Side-chain replacements in a minibinder against an enterococcal acetyltransferase

The target was the ribosomal protein bS18-alanine N-acetyltransferase of Enterococcus. Its binding site combined helical surface with a short stretch of strand and neighbouring loops. All structures and outcomes described here were computed, and none was measured in a laboratory.

Target sequence: MINELNKQDAGWAEKLWQISERSYLHGSPWSLEQFRQDIVQENSHYLTFMRENHWLGFISYYQVLDELDISHIVIDKDSQQYGYGRQMLEEAINYWRKKEFVRLLLEVRESNQGARTLYEKLGFQCIHKRKKYYHHPQEDGWVMELIL

Starting binder, 64 residues: MTEKEKKVFEQFKDEVDVEEFELLLAVALAANNEAEIESPFFQEFFTKEELKIMREARKAYLSL

Folding the sequences together gives this model.
Amino acid sequence: MINELNKQDAGWAEKLWQISERSYLHGSPWSLEQFRQDIVQENSHYLTFMRENHWLGFISYYQVLDELDISHIVIDKDSQQYGYGRQMLEEAINYWRKKEFVRLLLEVRESNQGARTLYEKLGFQCIHKRKKYYHHPQEDGWVMELIL
Amino acid sequence: MTEKEKKVFEQFKDEVDVEEFELLLAVALAANNEAEIESPFFQEFFTKEELKIMREARKAYLSL
């Protein structure tokens, strides 16, 4: 079940950071302080993905008017290899359609052809390429769009 | 599907339907090498069984 995180509840920045920290080989791309700073921004939103009262992952995104820009998609390390990333994204897309948003954007590394292919099969299309968008290593990013 | 893809699909038709196989094979072939299937994207988005199918189908496809 996907739910919008209530940012007024205490401790979410640490909880988000802990999942992110344990789910990447070299730790979270954002520091705990970056999560704290992001969570207080008015246009920043989080969806939590739950199964049987177990927190499996989250999607972070920004809202600008009736459009959304996905920032992070994270599945907890112990919940990987169950297909939850696809399930979470599909449930989020359905949630956003019901909220009458009109388009969804995401960025993906040019080298991540698997993700690009999956997103294309879900109906995303590349609309722009951002030079040197990613770092460590540096590479271009694709901006992909789904019309909701 | 192409004839090459259909030939590979015959090995998996009892495990997965054609639409799911097309997705899994397309994503698996997009990987630059077999090791990329072990990367976080693949581990987060696919089941253990789907990952197994991806590895085997990619190998079978590239061997033709």
């Amino acid at each position: 079940m996907i739910n919008e995180l209530n940012k007024q509840d205490a401790g979410w920045a640490e909880k988000l950071w802990q999942i992110s920290e344990r789910s990447y080989l070299h730790g979270s791309p954002w520091s705990l302080e970056q999560f704290r700073q992001d969570i207080v921004q008015e246009n920043s939103h989080y969806l939590t993905f739950m199964r049987e009262n177990h927190w499996l992952g989250f999607i972070s995104y920004y809202q600008v008017l009736d459009e959304l820009d996905i920032s992070h998609i994270v599945i907890d390390k112990d919940s990987q290899q169950y297909g939850y990333g696809r399930q979470m994204l599909e449930e989020a897309i359905n949630y956003w359609r019901k909220k009458e948003f009109v388009r969804l954007l995401l960025e993906v590394r040019e080298s991540n052809q698997g993700a690009r292919t999956l997103y294309e099969k879900l109906g995303f299309q590349c609309i722009h390429k951002r030079k040197k968008y990613y770092h460590h290593p540096q590479e271009d990013g694709w901006v992909m769009e789904l019309i909701l | 599907m192409t004839e090459k893809e259909k030939k590979v699909f015959e090995q998996f038709k009892d495990e997965v339907d054609v639409e799911e196989f097309e997705l899994l094979l397309a994503v698996a072939l997009a990987a630059n090498n077999e090791a990329e299937i072990e990367s976080p994207f693949f581990q987060e988005f696919f089941t253990k069984e789907e990952l197994k199918i991806m590895r085997e189908a990619r190998k079978a496809y590239l061997s033709l």

The binder's second helix lay against the target helix running from Q113 to K121, while its fourth helix, the following loop and the start of the fifth met target residues I73, I75, Q80 to R86, G114, A115 and L118. Each mutant was compared with the baseline, the best design up to that point, and every replacement was in the binder.

The first mutant was V27Q/L51F. V27, in the second helix, had rested on target G114, T117 and L118, and L51, in the fifth, on target Q81. Predicted affinity was lower, and no reliable binding pose emerged. A longer, polar glutamine may have suited the compact valine site poorly, although the added bulk at 51 could also have mattered.

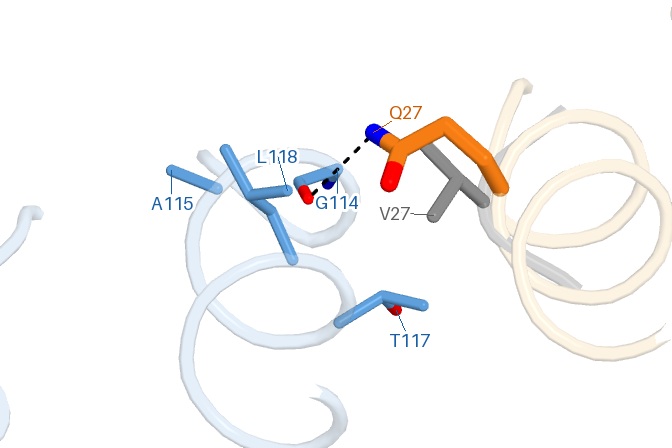
V27Q beside target G114, A115, T117 and L118, with the old side chain gray, the new one orange and the target's residues blue. The close-ups each come from a single predicted structure, whose polar contacts are dashed; the description keeps to bonds found in a majority of the models.

In A26I/F41Y/E50R, A26 had only grazed target T117 and K121, F41 of the fourth helix had covered target G114, A115 and L118, and E50 of the fifth had formed a salt bridge with target R86. Computed binding fell sharply, and the binder could not be placed with confidence. Setting one arginine against another was a plausible cause, as was burying a tyrosine hydroxyl.

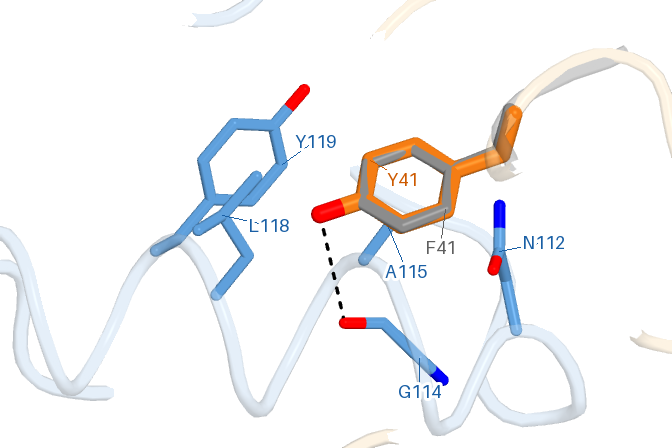
F41Y with target N112, G114, A115, L118 and Y119.

A30D/K48E changed an alanine lying on target Q113 and a lysine that both leaned on target Q81 and shared a backbone hydrogen bond with it. The modelled interface deteriorated. D30 added a hydrogen bond to target T117, while E48 kept the backbone bond but lost the packing. The new bond may not have repaid that loss and the cost of desolvating a carboxylate.

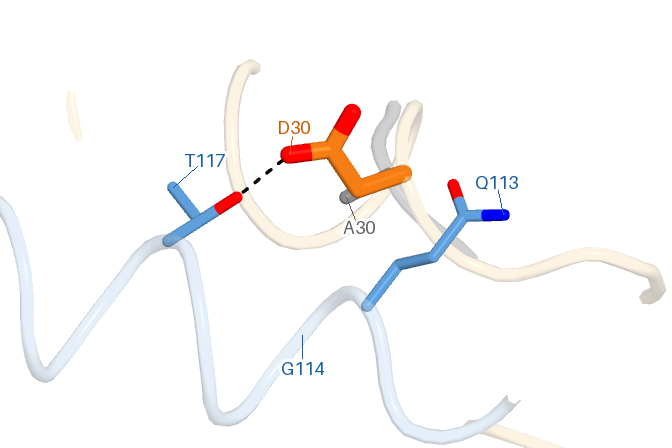
A30D with target Q113, G114 and T117.

Next came E44L/T47I. E44, in the fourth helix, had touched target I75 and Q80 and hydrogen-bonded to the backbones of I75 and G85; the loop residue T47 had lain against target Y82. The pair was predicted to weaken binding greatly and gave no dependable pose. Leucine cannot accept a side-chain hydrogen bond, which probably mattered beside exposed target backbone.

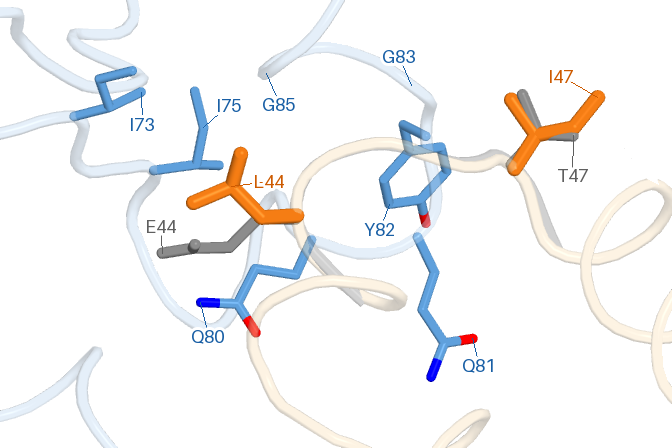
E44L and T47I with target I75, Q80, Y82 and G85.

E20V/T47S replaced a second-helix glutamate paired with target R86, along with the threonine on target Y82. Computed binding went up, and this mutant became the baseline. S47 still met Y82, V20 made no lasting contact, and binder Q43 lost its packing on target Q80. The contacts did not explain the gain, but the salt bridge from position 20 appeared dispensable.

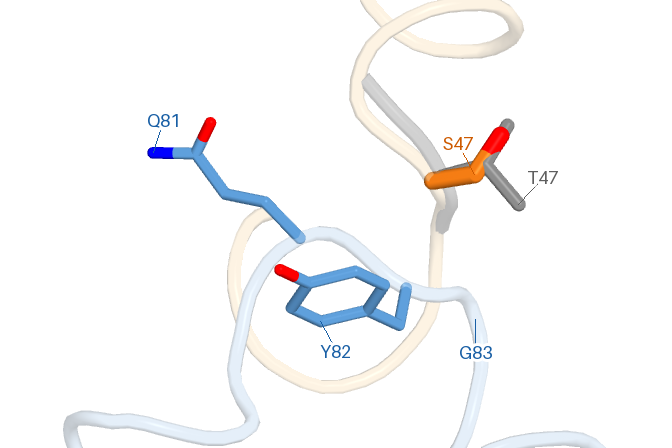
T47S with target Q81, Y82 and G83.

In N32Q/F41I, the loop residue N32 had originally hydrogen-bonded to target Q113, and F41 had covered target G114, A115 and L118. Predicted affinity was essentially unchanged, so the baseline stayed. Q32 merely brushed target S111 and Q113, while I41 packed against target A115, L118 and Y119. Binder A30 gained target T117 and Q43 regained Q80, but L23 lost L118. Position 41 thus seemed able to accept a non-aromatic hydrophobic residue.

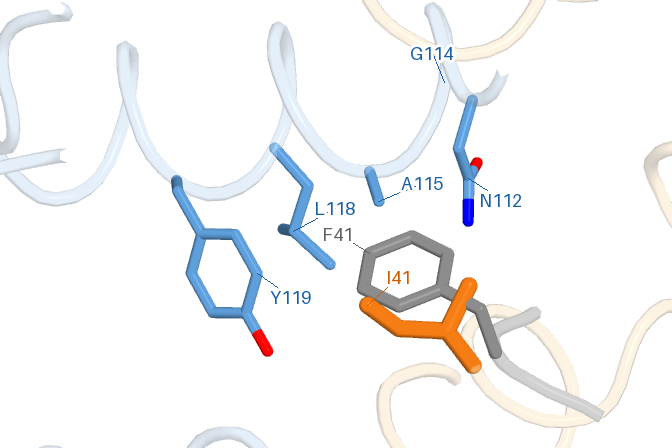
F41I with target G114, A115, L118 and Y119.

L23Q/F41Y/F46Y altered residues that all touched target L118; L23 of the second helix also met target K121, and the loop residue F46 met target R86. The modelled interface deteriorated severely, leaving no credible pose. Each replacement brought a polar group to a largely nonpolar patch, a likely shared cause.

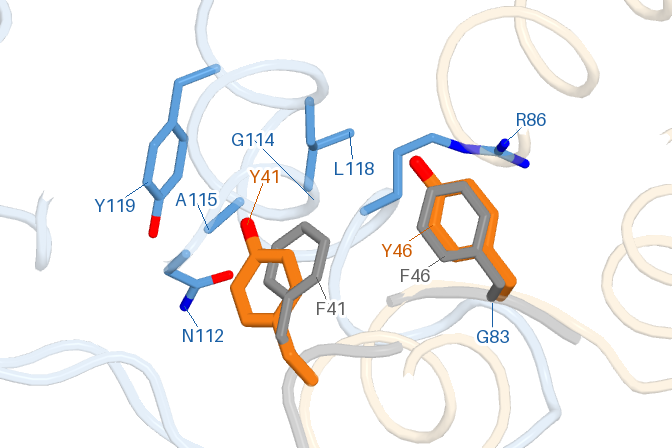
F46Y and F41Y with target R86, G114, A115 and L118.

A35E/F42Y/S63A combined replacements at two positions without steady target contact, in the third and fifth helices, with one at F42, which lay on target G114. Predicted affinity was higher, and all three were carried forward. Y42 kept the G114 contact, and E35 and A63 remained off the interface. Alanine's preference for helices might have helped, but the contacts offered no explanation.

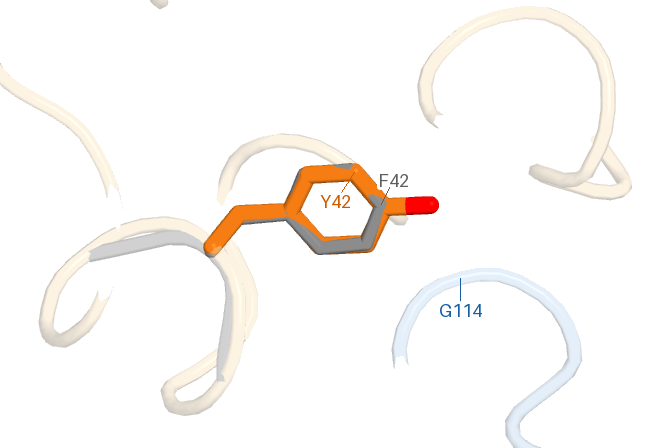
F42Y beside target G114.

F41L/Y42P changed the adjacent aromatic residues that both touched target G114. Computed binding went down steeply. L41 retained target A115 and L118 but not G114, and P42 had no stable contact. Proline lacks a backbone amide hydrogen and may have distorted the fourth helix; since isoleucine had been tolerated at 41, proline was the stronger suspect.

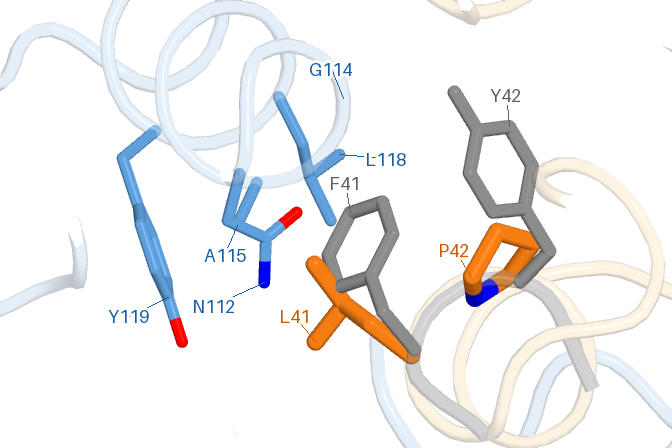
F41L and Y42P with target G114, A115 and L118.

In F45L/S47K/L51M, F45 of the fourth helix had reached target I73, G85, R86, L89 and L118, while S47 touched target Y82 and L51 target Q81. These replacements were predicted to weaken binding. K47 and M51 kept their partners, but L45 reached only G85 and L118. Binder Q43 also lost a hydrogen bond to Q81, and K48 its packing there. Leucine probably underfilled the space that the ring had occupied.

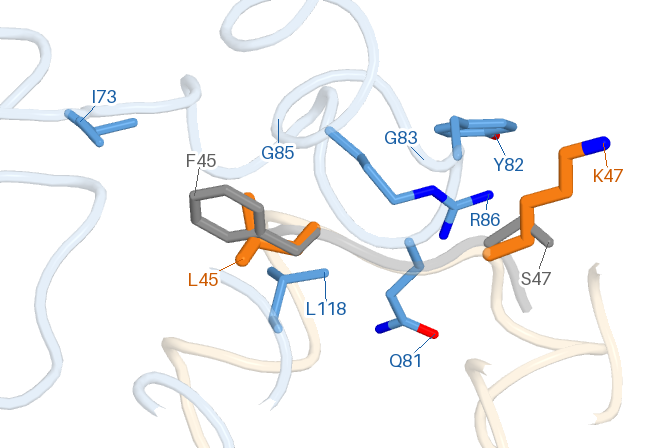
F45L and S47K with target I73, Y82, G85, R86 and L118.

L23K/F41L/E44R replaced two hydrophobic residues on target L118 and the glutamate bonded to the backbone of target I75. Predicted affinity was far lower, and the pose became uncertain. Arginine is larger than glutamate and donates hydrogen bonds where glutamate accepts them, while lysine at 23 would have faced the like charge of target K121. Either could have been responsible.

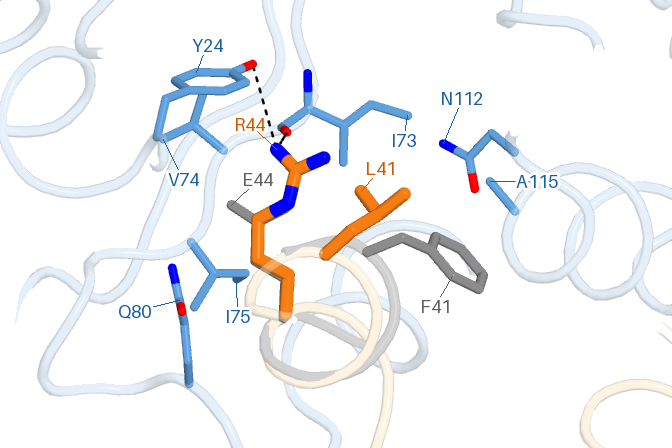
E44R and F41L with target I73, I75, Q80 and A115.

In F46V/K48E/E50Q, the original side chains had packed on target R86 and L118, leaned on target Q81 and paired with R86, respectively. A large drop in computed binding followed, with no trustworthy pose. Shrinking the ring and neutralizing the acid presumably withdrew both nonpolar and electrostatic support from R86.

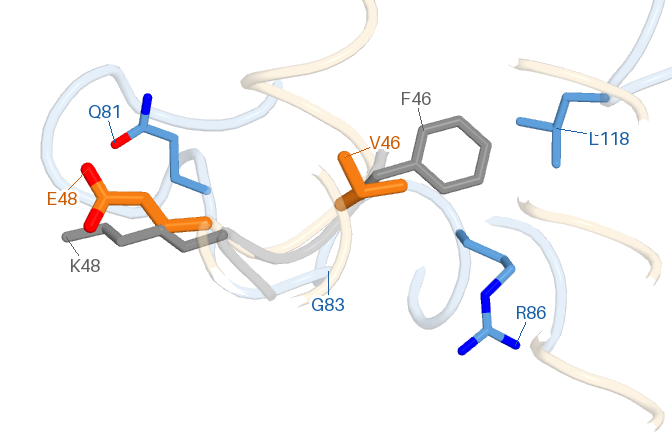
F46V and K48E with target Q81, G83, R86 and L118.

V27Y/K48T/L51K changed the valine against target G114, T117 and L118 and two fifth-helix residues on target Q81. The modelled interface deteriorated greatly, and no placement was convincing. Tyrosine was probably too large for the close approach of the two helices, though the changes beside Q81 may have contributed.

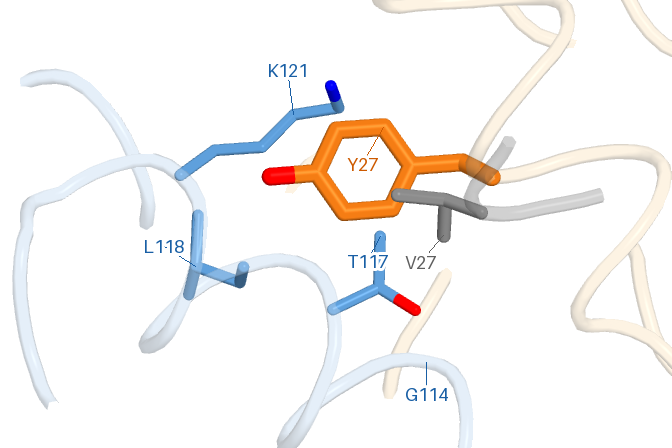
V27Y with target G114, T117, L118 and K121.

F41H/E44L/F45V lay entirely in the fourth helix, replacing both rings on target L118 and the glutamate beside target I75. The combination was predicted to weaken binding drastically and yielded no secure pose. The likely reason was the simultaneous loss of hydrophobic surface and a hydrogen-bond acceptor.

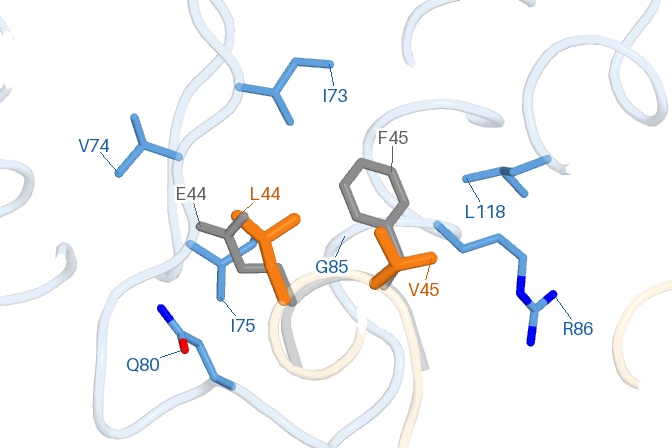
E44L and F45V with target I73, I75, G85, R86 and L118.

In L23F/A26L/Y42M, L23 had met target L118 and K121, A26 had skimmed target T117 and K121, and Y42 had rested on target G114. Predicted affinity was much lower. F23 kept its partners, L26 packed on T117, and M42 scarcely reached G114. Binder F46 gained a backbone hydrogen bond to target G83, but V27 lost L118, suggesting that the added bulk propped the second helix away from the target.

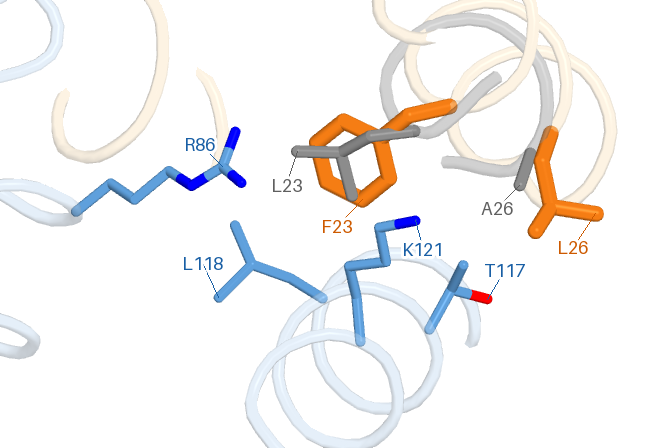
L23F and A26L with target T117, L118 and K121.

K48A/E50K replaced the lysine on target Q81 and the glutamate paired with target R86. Computed binding went down heavily, without a well-defined pose. Alanine offered little packing surface, and K50 probably repelled R86. Every mutant lacking the acid at 50 had lost its pose, although none changed that position alone.

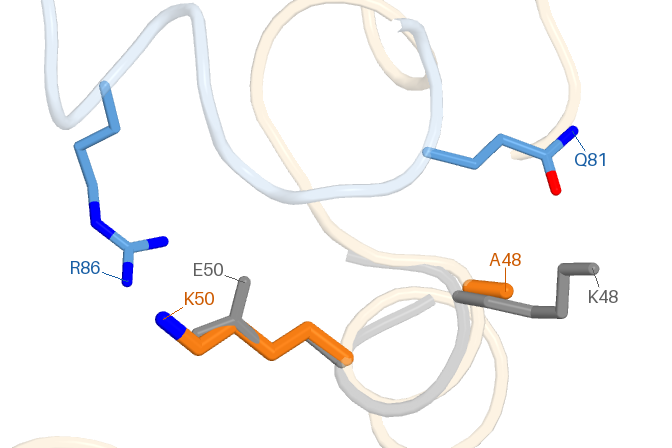
E50K and K48A with target Q81 and R86, the variant laid onto the earlier design's pose.

Y42F/F45S restored the original residue over target G114 and replaced the ring spanning target I73, G85, R86, L89 and L118. The modelled interface deteriorated. F42 still packed on G114, whereas S45 only brushed target G83, G85, R86 and L118. As with leucine, the smaller residue at 45 probably left space unfilled.

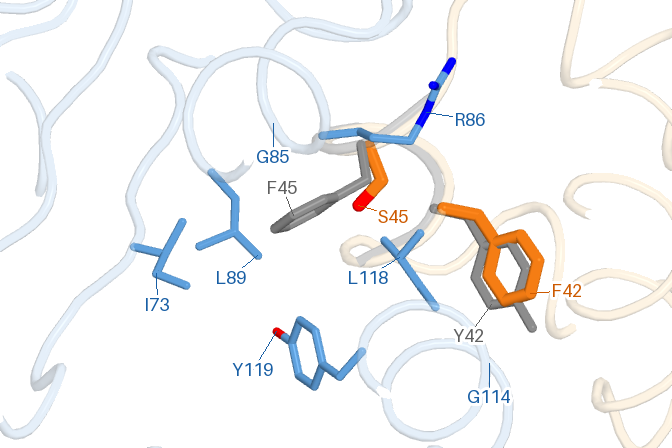
F45S and Y42F with target I73, G85, R86, G114 and L118.

D14G/E22D/P40E changed residues in a loop, the second helix and the fourth helix, none with a steady target contact. The mutant was predicted to strengthen binding and became the baseline. G14 stayed off the interface, D22 formed a salt bridge with target K121, and E40 packed on target Y24 and L25, hydrogen-bonding to the L25 backbone. Extending the rim while sparing the core probably helped, though no replacement could be credited individually.

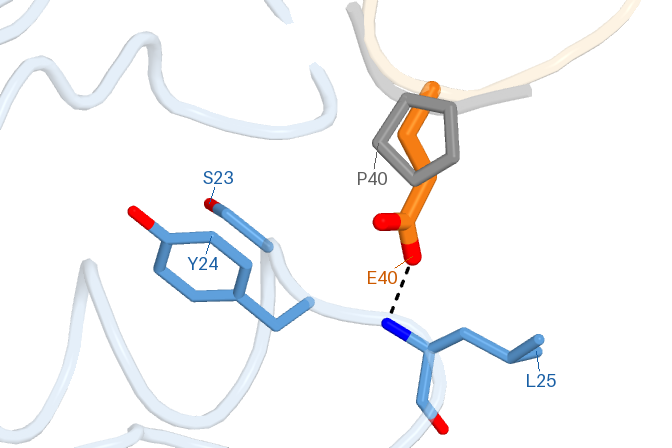
P40E with target S23, Y24 and L25.

In V27W/N32S/S47Y, V27 had sat against target G114, T117 and L118, N32 had by then only a glancing contact with target Q113, and S47 had met target Y82. Predicted affinity fell a long way, and the pose could not be established. Tryptophan probably overfilled the valine site, consistent with the glutamine and tyrosine mutants, although Y47 also added bulk.

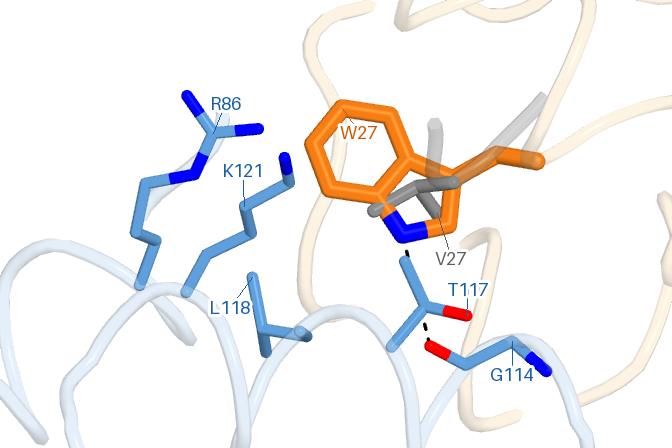
V27W with target G114, T117, L118 and K121.

The best design overall carried D14G/E20V/E22D/A35E/P40E/F42Y/T47S/S63A. Its interface was confidently modelled, and its predicted affinity was far higher than that of the starting binder.

Final sequence: MTEKEKKVFEQFKGEVDVEVFDLLLAVALAANNEEEIESEFYQEFFSKEELKIMREARKAYLAL

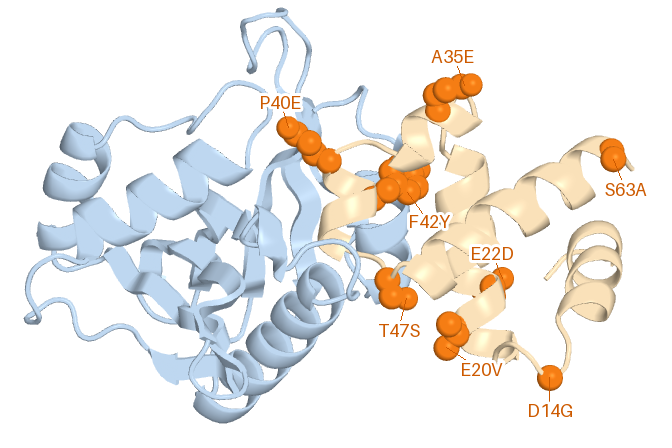
The final complex, with the target pale blue, the binder pale orange and the side chains that differ from the start as orange spheres.

Taken together, the predictions favored a closely fitted hydrophobic core around target G114, A115 and L118: leucine at binder position 23, compact valine at 27, phenylalanine at 45 and 46, and phenylalanine or possibly isoleucine at 41. Around this core they favored E44 beside target I75 and G85, E50 against target R86, Q43 and K48 along target Q81, and small residues at 26, 30 and 47. Acids at 22 and 40 extended the interface to target K121, Y24 and L25. The predictions disfavored extra bulk on the second helix's contact face, polar groups in the core, smaller residues at 45, proline at 42 and loss of the acids at 44 and 50. Because every mutant combined replacements, each of these preferences remained an inference.